# An antibody interface on ribosomal protein bL21

The target is bL21, a protein of the large ribosomal subunit, from Buchnera aphidicola subsp. Baizongia pistaciae. Its site consists mostly of β-strands, with adjoining loops, and mixes hydrophobic and polar side chains. The binder is an antibody Fv, numbered sequentially along each chain. All structures and outcomes here are computed, not measured, with each substitution judged by how a structure predictor rates the interface.

Target sequence: MYAIFKSGGKQHKVIKGQTIRLEKINQSIGTQIKFKKILMCCNGTHITIGKPHIHNNFILANIINHGRHKKIKIIKFNRRKHYKKQQGHRQNFTDVLITNIHNNYREQNNGS

Starting design: VH: QITLKESGPTLVKPTQTLTLTCTFSGFSLDDDNVIFSWIRQPPGKALEWLASIFHNDAKYYNPSLKSRLTVTKDTSKNQVVLTMTNMDPVDTATYYCARSRGVEFDYWGQGTLVTVSS VL: DIQMTQSPSSLSTSVGDRVTITCRASQDIYMQLAWYQQKPGKAPKLLIYDAYNLQSGVASRFSGSGSGTDFTFTISSLQPEDVATYFCQQYANMTYTFGQGTKLEIK

A model of the two together, with the target as the first chain:
């Protein structure tokens, strides 16, 4: 089973047990979070597609780490003024462990 | 066939540092879903999770024991190593390494009994 | 810290009987619960994950149910080889906790 969800303006394809890197989430390491913007779920041959989101589906994840991407240099040239400018740029991230993909299909089968 | 095996001393003295090695085979550390954990069981008591190490080298420790624990991995040797400092008789337990792919522990080593006494 | 309260602590029953063991979580864990079997001197064996799902290679007489805080493990017809200690484990957070176990014996 896999699902596609939206977080931080990006789509992520995930399976249970996968660790993924997301845009920073302002919650403590070890905190459980719930993603409700589920675009698609696939369970074997059964596919559910959201319009745009699947209702009553969610993904549970635990925050395992926060960090910042390595600093990259942004070099700006202005040929008319003959100068060079350098800037550092870093993006914050949150790594999460996907602990559960809740599929409404299972609830229709009375939780079995 | 997937196997995990714990190795290390079976007897340590109080205040000593315990080092245990889990050697595994039958799967690759390149598998992004693999998590290794150390779990102990004192005689006649419940299992207690100690530490986990993720494929991306992220580490997480039982908060009550965090200052005493270090977990590392060596992908070239297919090994995960636990270090636990300042051992005490209450730390006498069977120590297991376990694997998970889905968050639950699907493969366990046989366990090694570590006795802490004078 | 999520506490897992398991009941009963021990159980003695006959071959062919239905066995029921319960776990209660101190807070909502959804379906993030596993059941294990441990025979004396052996490592735990995973039986059920996500409260309901039977692990591959596990006999169909084992089943699980529940969600939220209350969970049940069932052996539909006890076999002699089922003598073991059974325990639950939650994985709703990174501090994994286990029930104290139920020692199952045959009369």
């Amino acid at each position: 089973m896999y699902a596609i969800f939206k977080s931080g303006g990006k789509q992520h394809k995930v399976i249970k047990g996968q660790t993924i890197r997301l845009e920073k989430i302002n919650q403590s390491i070890g905190t459980q979070i719930k993603f409700k913007k589920i675009l698609m779920c696939c369970n074997g041959t059964h596919i559910t597609i959201g319009k745009p989101h699947i209702h009553n589906n969610f993904i549970l994840a635990n925050i395992i780490n926060h960090g910042r991407h390595k600093k990259i240099k942004i070099i700006k040239f202005n040929r008319r003024k003959h100068y060079k400018k350098q800037q550092g740029h870093r993006q914050n991230f949150t790594d999460v462990l996907i602990t559960n993909i809740h599929n409404n299909y299972r609830e229709q089968n009375n939780g079995s | 066939q997937i196997t995990l095996k714990e190795s290390g001393p079976t007897l340590v003295k109080p205040t000593q540092t315990l080092t245990l090695t889990c050697t595994f085979s039958g799967f690759s550390l390149d598998d992004d879903n693999v998590i290794f954990s150390w779990i102990r069981q004192p005689p006649g008591k419940a299992l207690e999770w100690l530490a986990s190490i993720f494929h991306n080298d992220a580490k997480y420790y039982n908060p009550s024991l965090k200052s005493r624990l270090t977990v590392t991995k060596d992908t070239s040797k297919n090994q995960v190593v636990l270090t636990m400092t300042n051992m005490d008789p209450v730390d006498t337990a069977t120590y297991y390494c376990a694997r998970s792919r889905g968050v639950e522990f699907d493969y366990w080593g046989q366990g090694t009994l570590v006795t802490v006494s004078s | 810290d999520i506490q897992m309260t398991q009941s009963p602590s021990s159980l003695s029953t006959s071959v062919g009987d239905r066995v029921t063991i319960t776990c209660r979580a101190s807070q909502d864990i959804y379906m993030q619960l596993a059941w294990y079997q441990q025979k004396p001197g052996k490592a735990p064996k995973l039986l059920i994950y996500d409260a309901y799902n039977l692990q591959s290679g596990v006999a169909s007489r084992f089943s699980g149910s529940g969600s939220g805080t209350d969970f049940t493990f069932t052996i539909s017809s006890l076999q002699p080889e089922d003598v073991a200690t059974y325990f639950c484990q939650q994985y709703a957070n990174m501090t994994y906790t286990f029930g104290q176990g139920t020692k199952l014996e045959i009369k």

Initially, heavy Ile35, Phe54 and Val103 gather around target Leu97, while heavy Phe54 and light Met94 cover target Ile64. Light Tyr30 lies against target Phe58 and Leu60, and heavy Glu104 and light Asp50 form salt bridges with target Lys16. Each trial modifies the template, meaning the best design so far, and is compared with it.

## The light-chain loops and the region around target Lys16

Trial 1, light p.Tyr30Arg + light p.Tyr91Trp, gives a poorer predicted binder. Light Arg30 keeps target Leu60 and hydrogen-bonds to target Gln32, but loses target Phe58 and brings a positive charge near target Lys34. Light Trp91 meets target Asn62, Leu97 and Thr99, where tyrosine made little contact. The lost ring and charge repulsion may outweigh that gain, though the two substitutions cannot be separated.

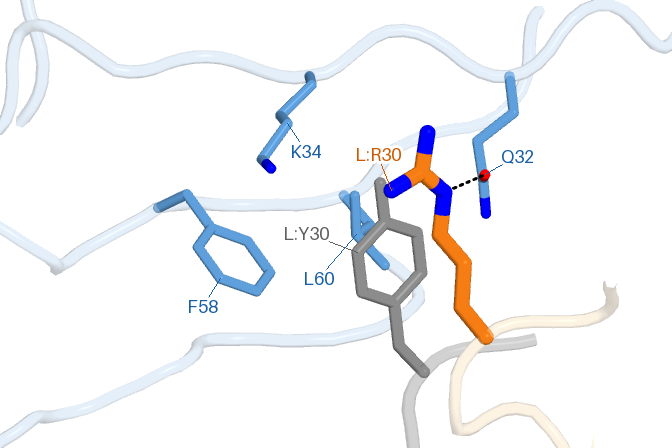
Light p.Tyr30Arg, with the old side chain gray, the new one orange, and target Gln32, Lys34, Phe58 and Leu60 blue. Dashes in these pictures mark polar contacts in a single prediction; the discussion ignores those that don't recur across predictions.

Trial 2, heavy p.Asp31Thr + light p.Tyr52Thr, is predicted to be harmless but brings no gain. Neither side chain at heavy position 31 steadily reaches the target, and light Tyr52 gives up only glancing contacts with target Arg106 and Gly111. The template stays, as it does after any tie.

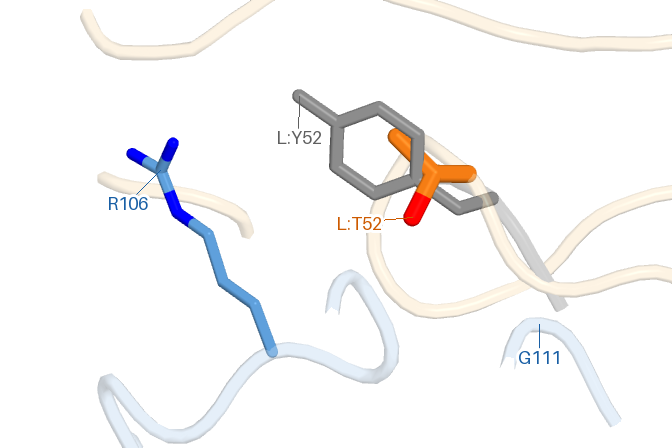
Light p.Tyr52Thr beside target Arg106 and Gly111.

In trial 3, light p.Tyr30Asp makes the design far less likely to bind, by the model. The antibody can no longer be placed reliably, so its new contacts are unknown. A short, charged side chain probably cannot replace an aromatic ring over hydrophobic target Phe58 and Leu60.

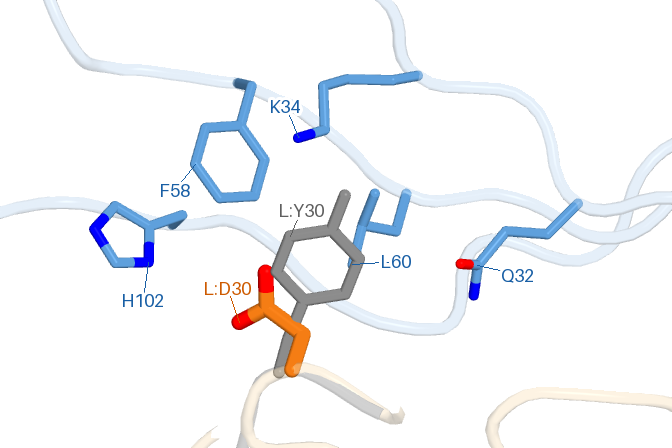
Light p.Tyr30Asp with target Lys34, Phe58 and Leu60.

Trial 4, heavy p.His55Thr + light p.Asp50Trp, is far inferior by the score. In the template, heavy His55 only grazes target Thr19, whereas light Asp50 pairs with target Lys16. Replacing that acid with a bulky, neutral ring is the likelier cause, but the variant has no dependable structure to confirm it.

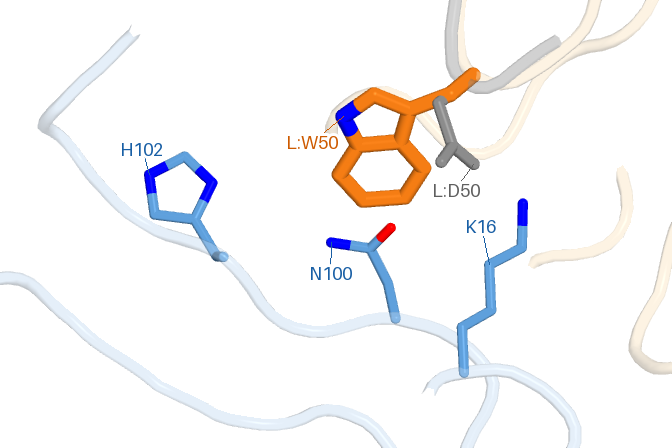
Light p.Asp50Trp with target Lys16, Asn100 and His102.

With heavy p.Asn33Pro + heavy p.Arg101Asp, trial 5 is expected to be a much weaker binder. Both original residues skim the target stretch from Ile15 to Gln18, and the new complex is too uncertain to read. Proline restricts the backbone and aspartate reverses a charge, so either might disturb the heavy-chain loops.

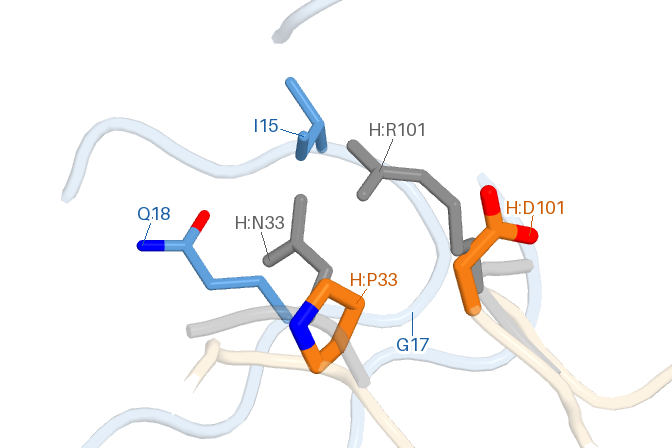
Heavy p.Asn33Pro + heavy p.Arg101Asp near target Ile15, Gly17 and Gln18.

Trial 6 makes light p.Tyr52Thr alone and is equivalent by the score. Threonine again drops the faint contacts with target Arg106 and Gly111, suggesting that this tyrosine contributes little.

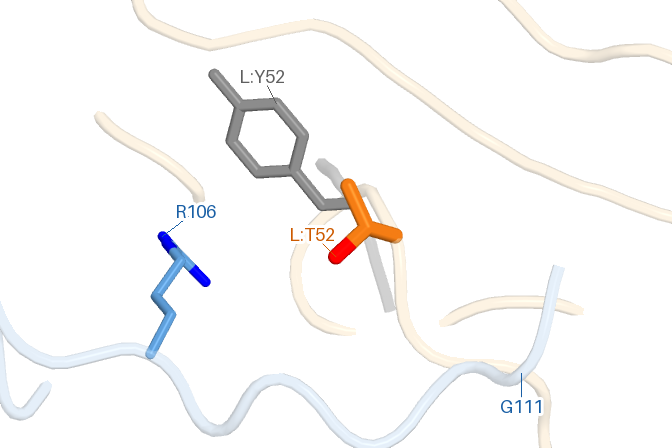
Target Arg106 and Gly111 alongside light p.Tyr52Thr.

## The strand surface and its borders

Trial 7, light p.Asn93Arg, yields a better predicted binder. Asparagine brushes target Gly30 and Asn62, while arginine brushes target Gln32 and Asn62. A longer hydrogen-bond donor may suit these amides, but such slight contacts do not explain the gain. Light Arg93 is carried forward in the template.

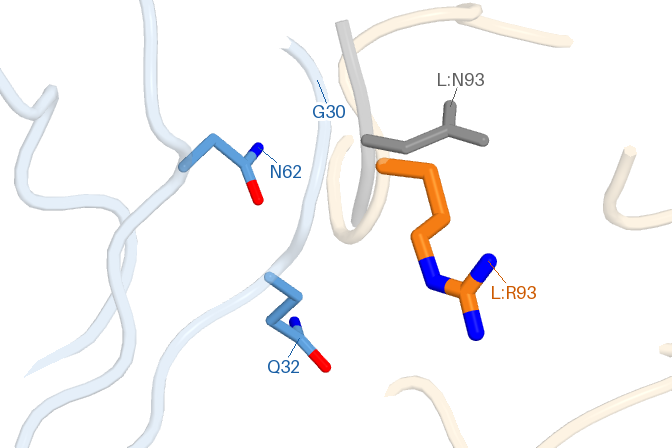
Light p.Asn93Arg with target Gly30, Gln32 and Asn62.

Trial 8, heavy p.Val103Ile + light p.Asp50Leu, is predicted to be very harmful. Heavy Val103 rests on target Leu97 and Thr99, and light Asp50 now forms salt bridges with target Lys16 and Arg106. No reliable arrangement emerges for the variant. Leucine cannot supply those charge pairs, and the extra carbon of isoleucine may crowd the interface.

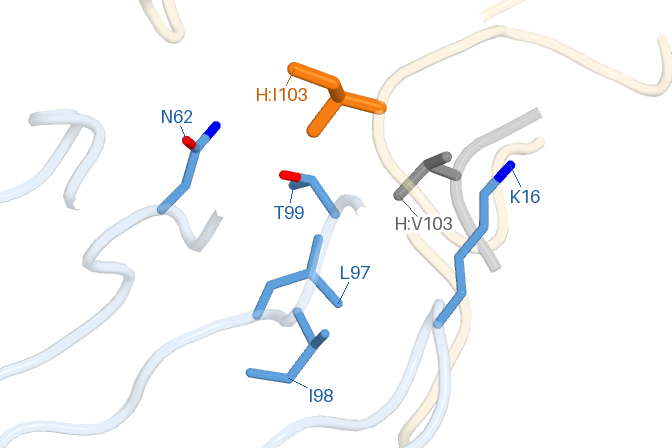
Heavy p.Val103Ile among target Lys16, Leu97 and Thr99.

Trial 9 repeats light p.Tyr30Asp on the current template and is inferior by the score. Aspartate hydrogen-bonds to target Asn100, but surrenders the tyrosine's contacts with target Phe58 and Leu60 and its hydrogen bond to target Lys34. Other losses include the bond from heavy Asn56 to target Asp95. The new polar contact apparently cannot make up for the ring.

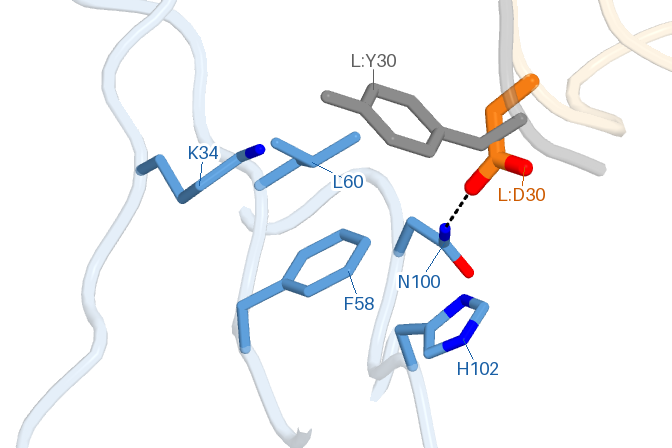
Light p.Tyr30Asp with target Lys34, Phe58, Leu60 and Asn100.

Trial 10, heavy p.Asn33Tyr + light p.Tyr49Asp, is about as likely to bind as the template, by the model. Heavy Tyr33 keeps target Gln18 and adds target Ile15. In the framework, light Asp49 turns a marginal contact with target Lys16 into a salt bridge. That lysine already has acidic partners, so another may add little.

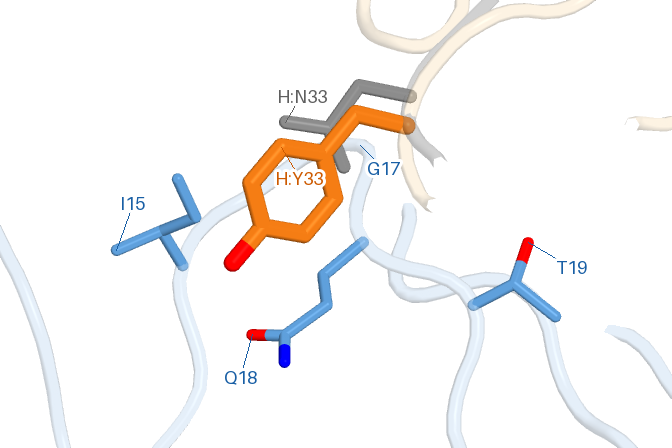
Heavy p.Asn33Tyr beside target Ile15, Gly17, Gln18 and Thr19.

Heavy p.Ile35Leu + heavy p.Val103Tyr makes trial 11 a far poorer predicted binder. Both original side chains sit against target Leu97, and the variant cannot be positioned with confidence. This hydrophobic cluster may depend on shape: leucine branches differently from isoleucine, and tyrosine is much larger than valine.

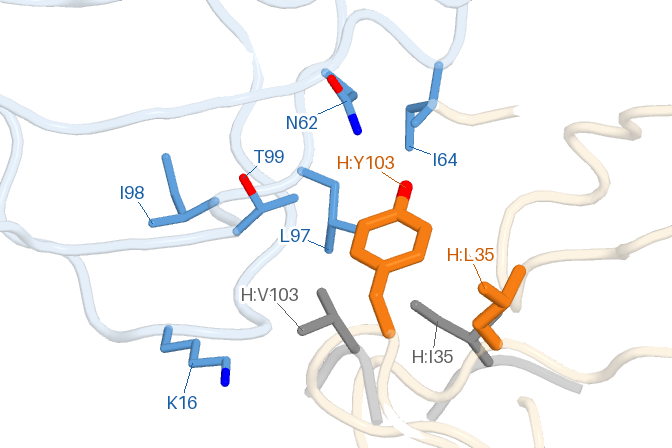
Heavy p.Ile35Leu + heavy p.Val103Tyr around target Ile64, Leu97 and Thr99.

Trial 12, light p.Asp50Gln + light p.Met94Trp, is much less likely to bind, by the model. The new contacts are unresolved. Glutamine removes the charge facing target Lys16 and Arg106, while rigid tryptophan may not fit where flexible methionine meets target Asn62 and Ile64. Every replacement of light Asp50 has fared badly, although always alongside another substitution.

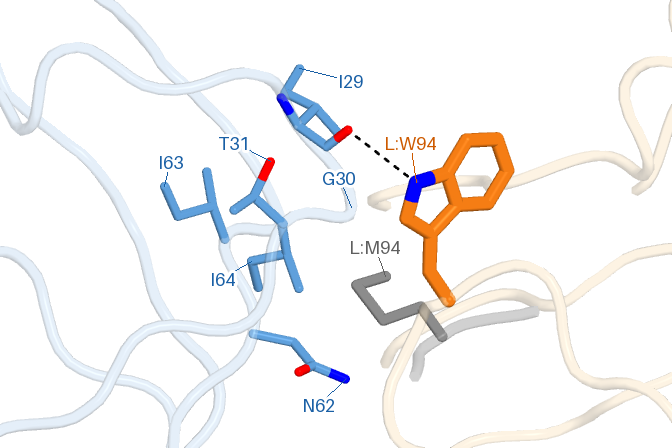
Light p.Met94Trp with target Gly30, Asn62 and Ile64.

In trial 13, heavy p.Asp32Leu + light p.Asn53Asp is predicted to be neutral. Heavy position 32 stays at the fringe of target Thr19. Light Asp53 converts a faint contact with target Arg106 into a salt bridge, while heavy Val103 loses target Leu97. These changes may cancel, or each may matter little.

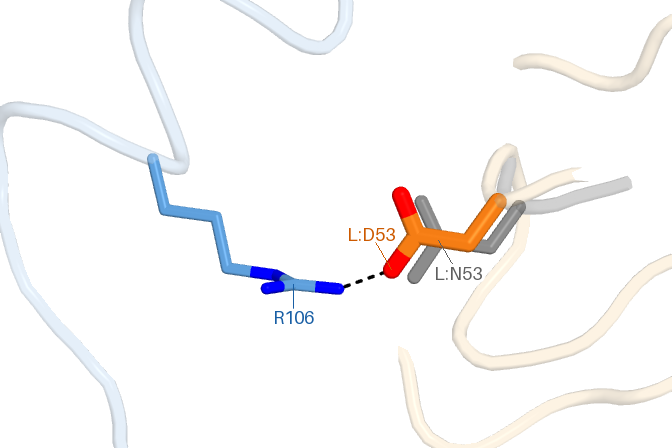
Light p.Asn53Asp and target Arg106.

## Around target Thr99, Asn62 and Ile64

Trial 14, heavy p.Asn33Pro + light p.Gln32Asn, is expected to be a far weaker binder. Light Gln32 hydrogen-bonds to both the backbone and side chain of target Thr99. Asparagine, one carbon shorter, loses these bonds, plausibly through lack of reach. Heavy Pro33 keeps target Gln18 and adds target Gly17, but it also appears in trial 5 and may share the blame.

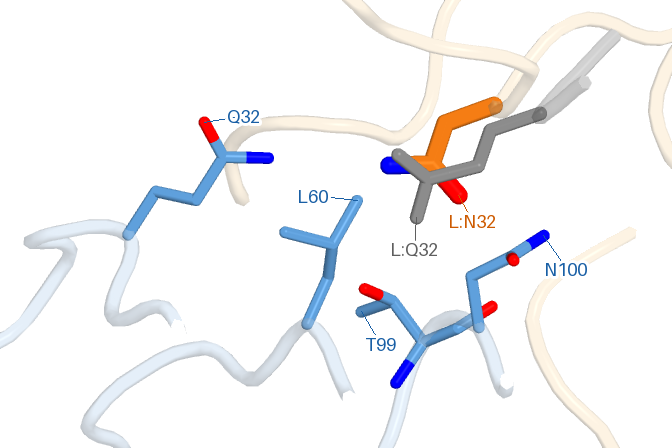
Light p.Gln32Asn with target Gln32, Leu60, Thr99 and Asn100.

Trial 15, heavy p.Gly102Lys + light p.Met94Leu, is superior by the score. Heavy Gly102 scarcely reaches target Gly17, whereas the new lysine hydrogen-bonds through its own backbone to target Lys16, so loop shape may matter more than charge. Light Leu94 retains target Asn62 and Ile64 and adds target Gly30, suggesting a snugger fit. Neither substitution can be credited alone, and both enter the template.

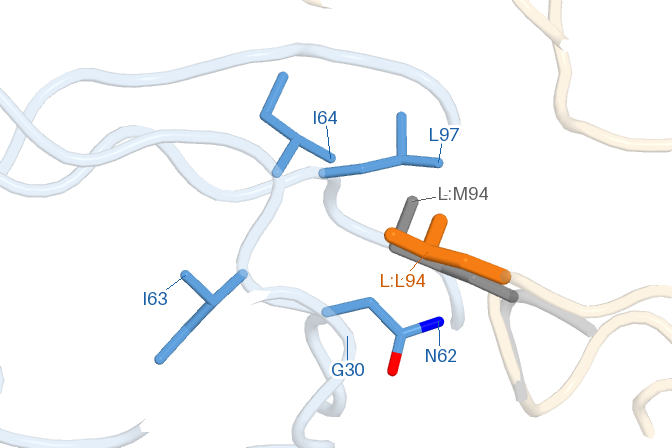
Light p.Met94Leu with target Gly30, Asn62 and Ile64.

For trial 16, heavy p.Ala58Gly + light p.Ala92Ile is predicted to be harmful. Glycine removes the methyl group lying against target Ile64 and Asn65. Light Ile92 keeps its backbone hydrogen bonds to target Gln32 and Asn62 and reaches target Leu60 and Asn100. However, heavy Phe54 loses target Leu97, and target Thr99 loses its contact with heavy Val103 and a hydrogen bond to light Gln32. The added bulk may displace these neighbours.

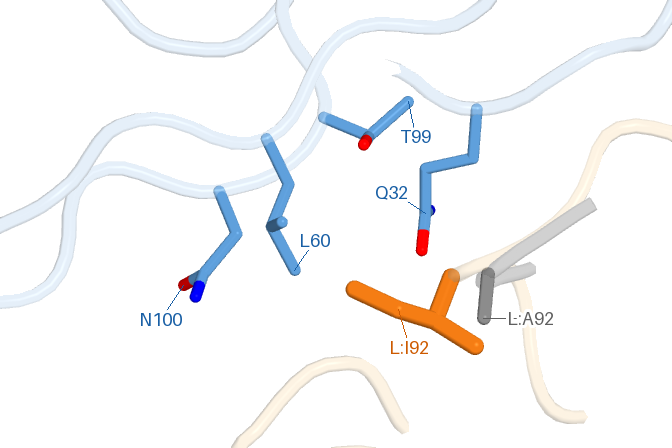
Light p.Ala92Ile among target Gln32, Leu60, Thr99 and Asn100.

Trial 17, heavy p.Ala58Gly + light p.Gln32Asn, produces a poorer predicted binder. Glycine again loosens the contact with target Ile64 and Asn65. Light Asn32 holds the backbone of target Thr99 but misses its side chain, and heavy Phe54 and Val103 also lose contacts. Either shortened residue could be responsible.

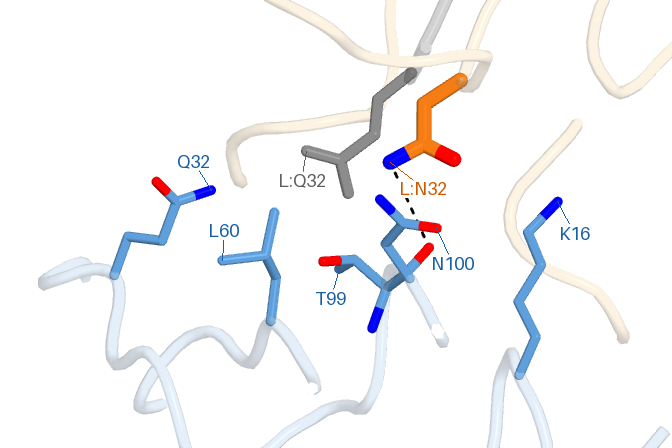
Light p.Gln32Asn near target Lys16, Thr99 and Asn100.

Trial 18, heavy p.Leu29Val + light p.Ala92Ile, is far inferior by the score. Light Ile92 gains target Leu60 but loses its backbone bond to target Asn62, and light Gln32 again loses a bond to target Thr99, consistent with crowding. Heavy position 29 has no stable target contact before or after, though valine could alter its loop from within.

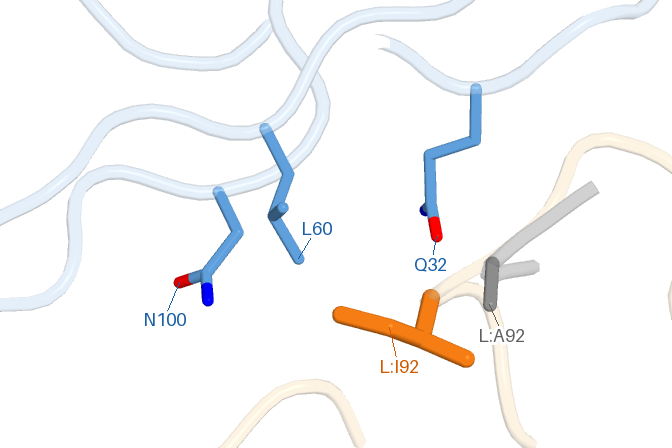
Light p.Ala92Ile with target Gln32, Leu60 and Asn100.

## The whole interface

The best design comes from trial 15 and carries heavy p.Gly102Lys + light p.Asn93Arg + light p.Met94Leu. It is a far better predicted binder than the start, with an interface modelled at moderate confidence.

Final design: VH: QITLKESGPTLVKPTQTLTLTCTFSGFSLDDDNVIFSWIRQPPGKALEWLASIFHNDAKYYNPSLKSRLTVTKDTSKNQVVLTMTNMDPVDTATYYCARSRKVEFDYWGQGTLVTVSS VL: DIQMTQSPSSLSTSVGDRVTITCRASQDIYMQLAWYQQKPGKAPKLLIYDAYNLQSGVASRFSGSGSGTDFTFTISSLQPEDVATYFCQQYARLTYTFGQGTKLEIK

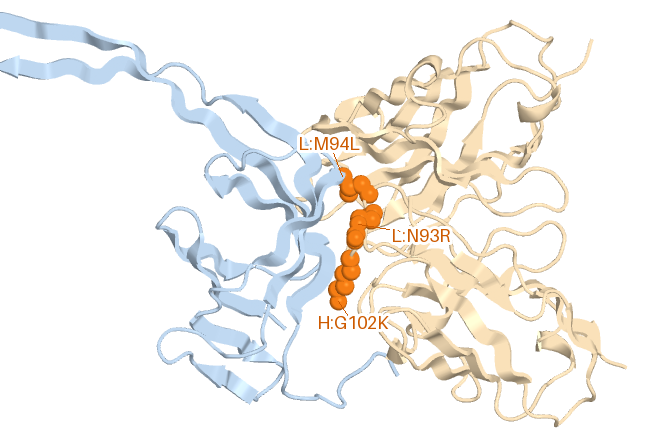
The final complex, with the target pale blue, the binder pale orange and side chains that differ from the start as orange spheres.

The predictions favor closely fitted hydrophobic side chains over target Leu97 and Ile64, supplied by heavy Ile35, Phe54, Ala58 and Val103 and light Leu94. They also favor an aromatic ring at light position 30 against target Phe58 and Leu60. The preferred polar partners are acids at light 50 and heavy 104 for target Lys16, glutamine at light 32 for target Thr99, and arginine at light 93, which ends up hydrogen-bonded to target Gln32. Light Ala92 and heavy Lys102 bond through their backbones.

The clearest thing to avoid is aspartate in place of light Tyr30. Paired substitutions also argue against neutralizing light Asp50, shortening light Gln32 or heavy Ala58, enlarging heavy Val103 or light Ala92, and placing tryptophan at light 94 or proline at heavy 33. Designs with extra salt bridges from light 49 or 53 show no predicted gain.